A tyrosine on a helix of the target, a DsrE family protein from Ferroglobus, marked the site studied here, a patch of leucine, methionine and valine side chains accompanied by two glutamates. The binder was a 120-residue nanobody, numbered sequentially like the target rather than by an antibody scheme. Every structure and binding effect described here was computed, not measured.

Target sequence: MKNVSVIFHSGSYDRVHHGLSIALSALLMGGKAKLYFTHASLKYVKKGVKPSEKIVVEGDEYYAERYVSSVEEGHVEKLEEMIRYCKEVGAEIYACPASMAMLNISRDELIDEVDEVIGLSDFINRSKDFDLIFI

Starting nanobody: QVKLQQSGGGLVQPGGSLRLSCAASESFSELSIQGWYRQAPGNQRELVATITGSGSTNYADSVKGRFTISRDNAKNTVYLQMNNLEPGDTAVYYCNLLALDPRGRYGLYWGQGTQVTVSS

Modelled complex:
Amino acid sequence: MKNVSVIFHSGSYDRVHHGLSIALSALLMGGKAKLYFTHASLKYVKKGVKPSEKIVVEGDEYYAERYVSSVEEGHVEKLEEMIRYCKEVGAEIYACPASMAMLNISRDELIDEVDEVIGLSDFINRSKDFDLIFI
Amino acid sequence: QVKLQQSGGGLVQPGGSLRLSCAASESFSELSIQGWYRQAPGNQRELVATITGSGSTNYADSVKGRFTISRDNAKNTVYLQMNNLEPGDTAVYYCNLLALDPRGRYGLYWGQGTQVTVSS
């Protein structure tokens, strides 16, 4: 069984969604998952507008249009649902305080699914014997 | 629609035992995970234990060694055996199921909740 720790850096909806899919797959197979939101990905754990209401996909314009259409048509789960699913089946979810300071985000502005605000060194230490994935 | 029906629970003295049951109204994919969660008044819901379709289990540290999650596939039922109960275990307990449907979409289903009270 694989234990995965995913560090999210990207602000691209499709990349973050896929990182959540990796974590959920590990959980469904009996592994553990830790999720760490940093930099542009912090917008996905901020209270307010749901990610699926304002989908940003980086890259090729045709690909981005197809991806957005797939989410709207119900072929791809909403990102906020994926976060909730991960949390509900045991993922640990963390946010980076340095990134929060850079973006002027306070703890009160984070969604309830975020368990703790911890530094990168702490997250890496907690991820001992986990496969570390950067997205 | 999958429905989860919970049973068990009730009032028990410290040190006692209870067994919670959660029966699903129909069978579903082995790519699934079921769990028990609890919520005391004024607190967030917390994970207690999970079991995957393959039988792998995980437990919250606060219940390790005291609680056991198990599943009877023939009855589509998951159980939580709770031993050496403490007043801190008092909460409403919820079971859930996350499973893939035939189209490859996740569905998350919750039971109705059952009260567990540990008191003299």

In the starting model, the binder's CDR3 placed L98, Y106 and L108 against target Y85, while its R105 reached target E77. Binder I33 in CDR1 and T52 in CDR2 rested on target L28, and framework residues Y37 and W110 met target E88.

The first step, R105A in CDR3, weakened predicted binding. The arginine had formed a salt bridge with target E77 and a hydrogen bond to the backbone of target G74. Alanine could do neither and only grazed G74 in a shifted pose, which probably explained the loss. The mutation was dropped.

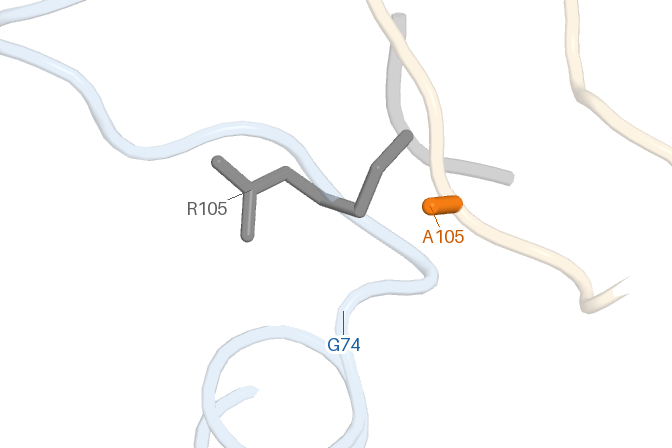
R105A near target G74, with the old binder laid onto the new pose, the old side chain gray, the new one orange and the target blue. These views use one predicted model apiece and draw its polar contacts as dashes; the text goes by what most predictions agree on, which may be fewer bonds.

Y106V, also in CDR3, produced a large predicted loss and was discarded. The tyrosine had lain against target L24, L28, E77, M82 and Y85, with its backbone hydrogen-bonded to E77. With valine, the model could not place the binder reliably. A short, branched side chain presumably could not span this largely nonpolar surface.

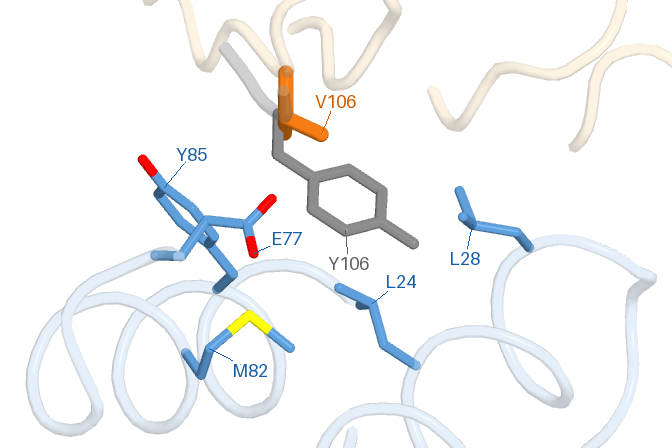
Y106V, overlaid on the earlier pose, with target L24, L28, E77, M82 and Y85.

Combining T52V and G53A in CDR2 with L98F in CDR3 left predicted binding about unchanged. As the pose shifted, binder residue 52 moved from target L28 to M29, and residue 98 exchanged target Y85 and V89 for L28 while keeping L24. Binder residue 53 had no lasting contact in either form. Gains and losses apparently balanced, and the start remained the best design so far.

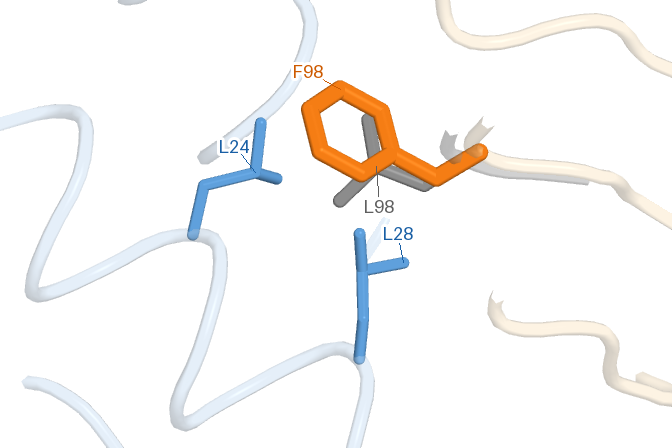
L98F with target L24 and L28, the old binder superposed on the new pose.

With N58S in CDR2 and L98F and L108R in CDR3, the nanobody was less likely to bind, by the model. Binder N58 had only brushed target G30, G31 and K32, whereas both leucines had lain on target Y85. A charge at binder position 108 may have suited that ring poorly, but no dependable pose emerged and the mutations could not be separated. None was kept.

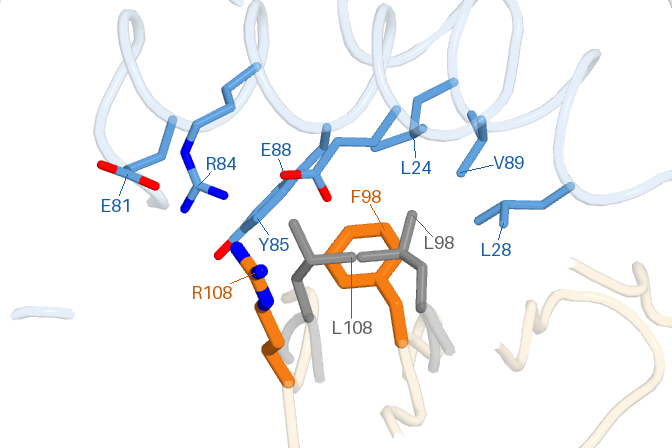
L98F and L108R with target L24, L28, E81, R84, Y85, E88 and V89.

T52V and S56I in CDR2, together with L98F, strengthened predicted binding. Binder V52 again met target M29, and F98 met target L24 and L28. In the shifted pose, binder N58 gained a hydrogen bond to the backbone of target M29. The earlier neutral set had carried G53A instead of S56I, yet I56 held no stable contact where serine had skimmed target M1, M29 and G30, so its contacts did not explain the difference. All three mutations were carried forward.

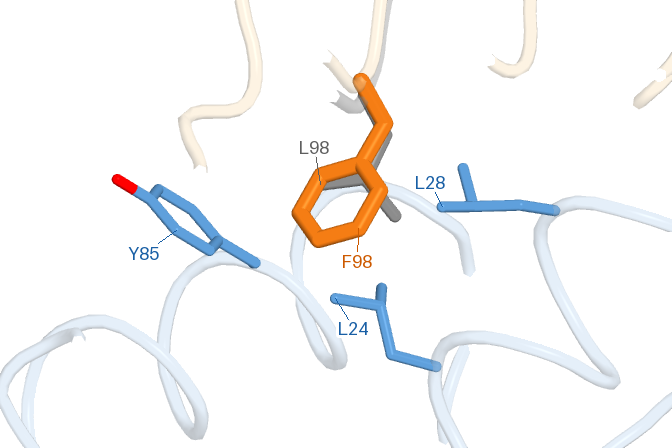
L98F with target L24, L28 and Y85, the old binder superposed on the new pose.

The predicted effect of I33L in CDR1 with R105A and L108Y in CDR3 was strongly negative, and the set was rejected. The original residues had touched the target at L28, at G74 and E77, and at Y85, respectively; the variant had no trustworthy pose. R105A had hurt alone and may have contributed, but its share was unknown.

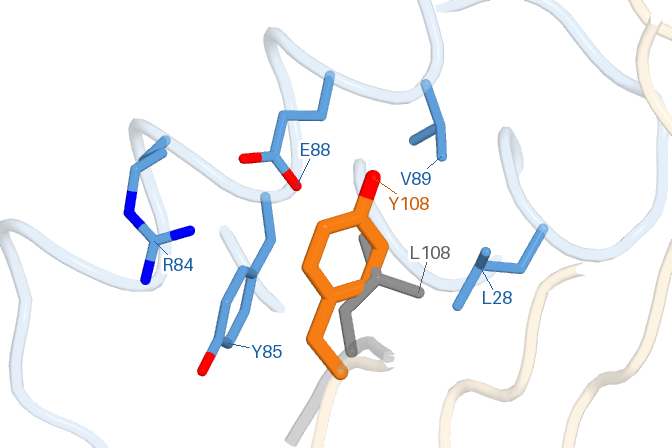
L108Y, overlaid on the earlier pose, with target L28, R84, Y85, E88 and V89.

S32F in CDR1 was expected to hurt binding and was not retained. Neither side chain engaged the target consistently. Elsewhere, binder I33 gained contact with target M29 and binder R105 lost its packing against target E77, suggesting an indirect effect of the bulky ring.

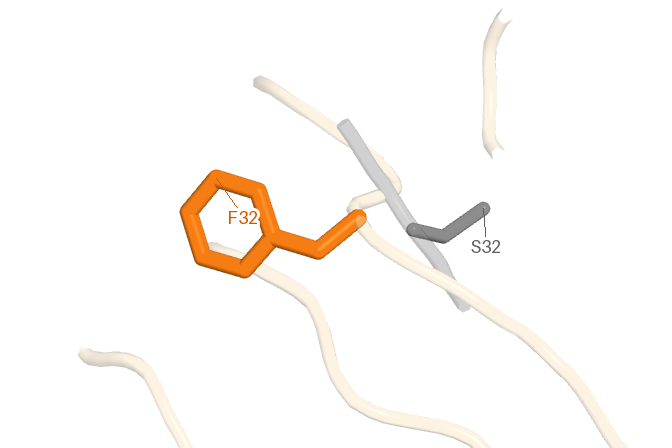
S32F, with no target residue near enough to draw.

I33M in CDR1 gave a predicted gain and entered the best design so far. Isoleucine had rested on target L28, whereas methionine reached target L27. The pose shifted: binder V52 settled against target L28 and G30, and binder Y37 recovered a hydrogen bond to the backbone of target E88, although N58 lost its bond to target M29. The longer, unbranched side chain may have allowed a better overall fit.

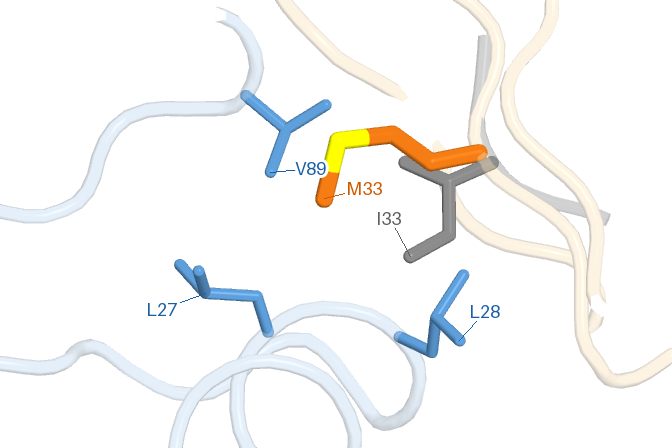
I33M with target L27, L28 and V89, the old binder superposed on the new pose.

After F28P, in the binder's CDR1, predicted binding was stronger, and the proline was kept. Neither residue made a persistent target contact, so the interface offered no explanation. Proline restricts the backbone and might have steadied the loop.

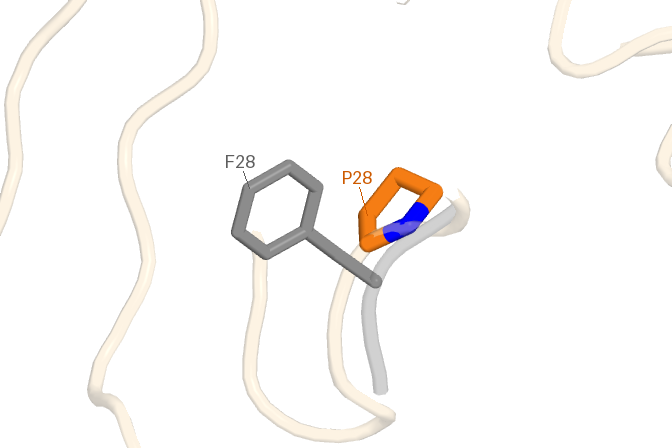
F28P, with no target residue near enough to draw.

V52N and S54Y in CDR2 with Y106F in CDR3 brought a predicted loss. Binder N52 traded packing against target L28 and G30 for a hydrogen bond to the L28 backbone, and Y54 leaned on target M29, which serine had scarcely reached. Binder F106 kept most of the tyrosine's partners and added target S21 and L28, while N58 lost a hydrogen bond to the backbone of target G30. Placing a polar amide on a nonpolar patch may have been costly, but no mutation was isolated. The set was dropped.

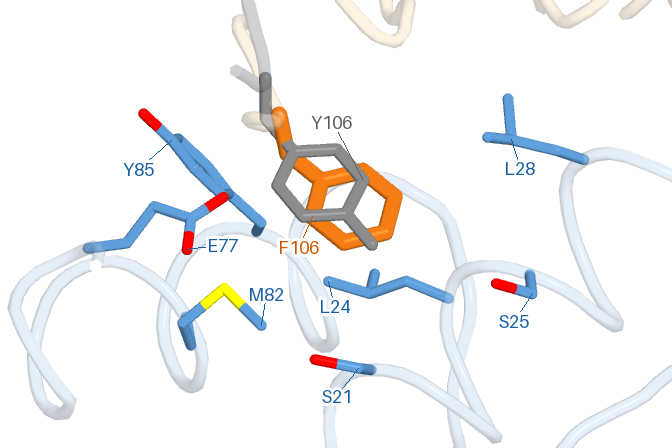
Y106F with target S21, L24, S25, L28, E77, M82 and Y85.

G53A in CDR2 with A99E and P102S in CDR3 had a positive predicted effect, and all three were adopted. None of these positions had held a steady contact, and afterwards only E99 grazed target L28. Binder V52 added target M29, however, and framework W110 gained a hydrogen bond to target E88. The benefit seemed indirect and could be credited only to the group.

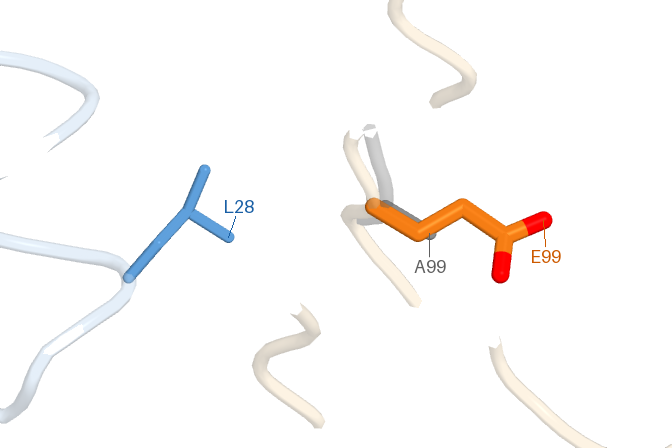
A99E beside target L28.

I56G and N58S in CDR2 with Y106G in CDR3 made predicted binding much weaker and were discarded. By then binder I56 lay against target M1 and G30, and N58 bonded to the backbone of target G30; both replacements lost these contacts. Binder G106 made backbone hydrogen bonds to target E77 and Y85 but had no ring to cover L24 and M82. Binder L100 gained target L24 and L28, apparently too little to compensate.

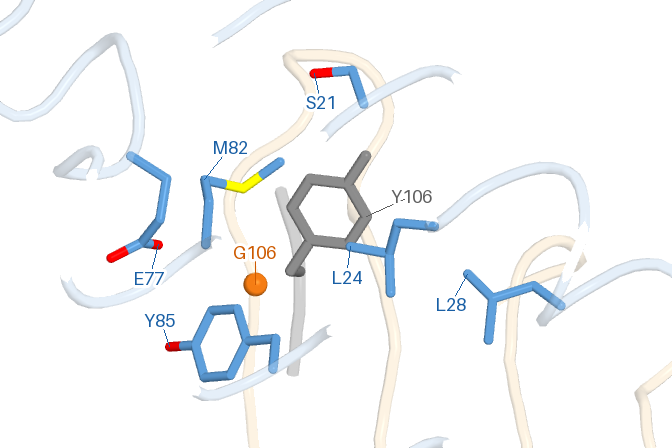
Y106G with target S21, L24, L28, E77, M82 and Y85.

F98Y, Y106D and L108F, all in CDR3, left the nanobody far less likely to bind, by the model, and none was kept. All three original side chains had packed around target Y85, and the variant could not be placed with confidence. A charged aspartate facing target L24 and M82 was a plausible cause, though not an isolated one.

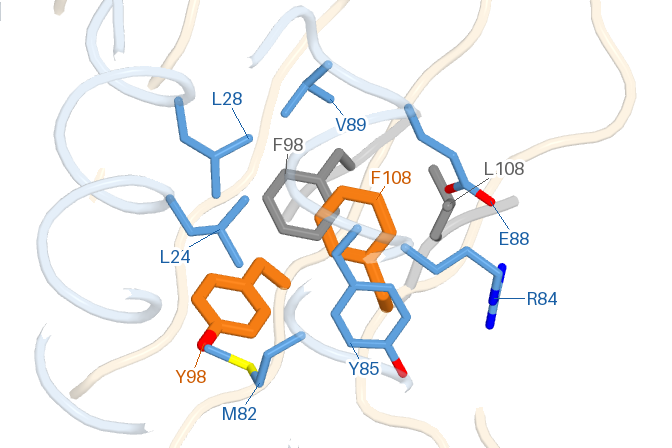
L108F and F98Y with target L24, L28, M82, R84, Y85, E88 and V89.

Y106Q alone caused a large predicted loss and was rejected. Packing against target L24, E77, M82 and Y85 gave way to hydrogen bonds with the backbones of target H75 and E77. The pose moved, and binder V52 lost target M29 and G30. Polar bonds seemed a poor substitute for the aromatic ring.

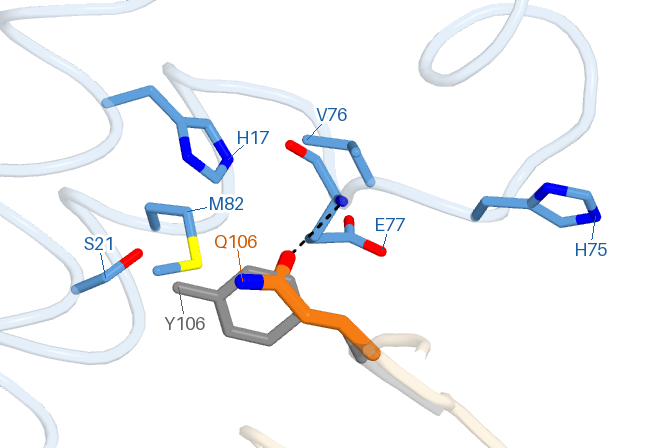
Y106Q with target H17, S21, H75, V76, E77 and M82, the old binder superposed on the new pose.

V52P in CDR2 was expected to hurt binding severely and was not adopted. Proline kept target M29 and G30 but lost L28. Binder I56 also left target G30, and Y37 lost its bond to the backbone of target E88. Rigid and lacking a backbone amide hydrogen, proline may have distorted CDR2.

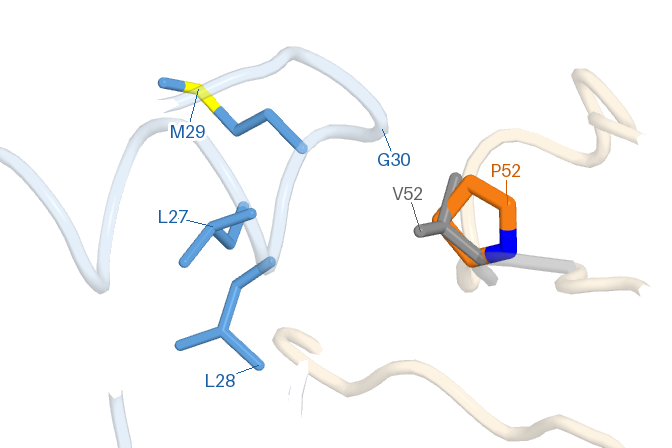
V52P with target L27, L28, M29 and G30.

The best design overall carried F28P, I33M, T52V, G53A, S56I, L98F, A99E and P102S. Its predicted binding was far stronger than that of the start, and its interface was modelled with confidence.

Final nanobody: QVKLQQSGGGLVQPGGSLRLSCAASESPSELSMQGWYRQAPGNQRELVATIVASGITNYADSVKGRFTISRDNAKNTVYLQMNNLEPGDTAVYYCNLFELDSRGRYGLYWGQGTQVTVSS

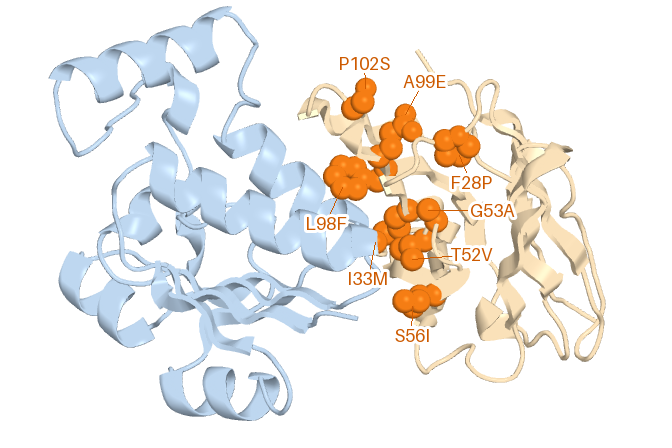
The whole final complex, target pale blue and binder pale orange, with side chains that differ from the start as orange spheres.

Taken together, the predictions favored a nonpolar CDR3 cluster around target Y85: an aromatic ring at binder position 106 reaching target L24 and M82, supported by F98 and L108. Along target L27 to G30, they favored flexible methionine at binder position 33 and, as part of a group, aliphatic V52 and I56. Binder Y37 and W110 supplied hydrogen bonds to target E88, and N58 one to target G30. Arginine was preferred to alanine at binder position 105, although it was not among the final contacts, and proline helped at binder position 28 without steadily touching the target. The predictions disfavored small or polar nonaromatic replacements for binder Y106, proline at 52 and phenylalanine at 32.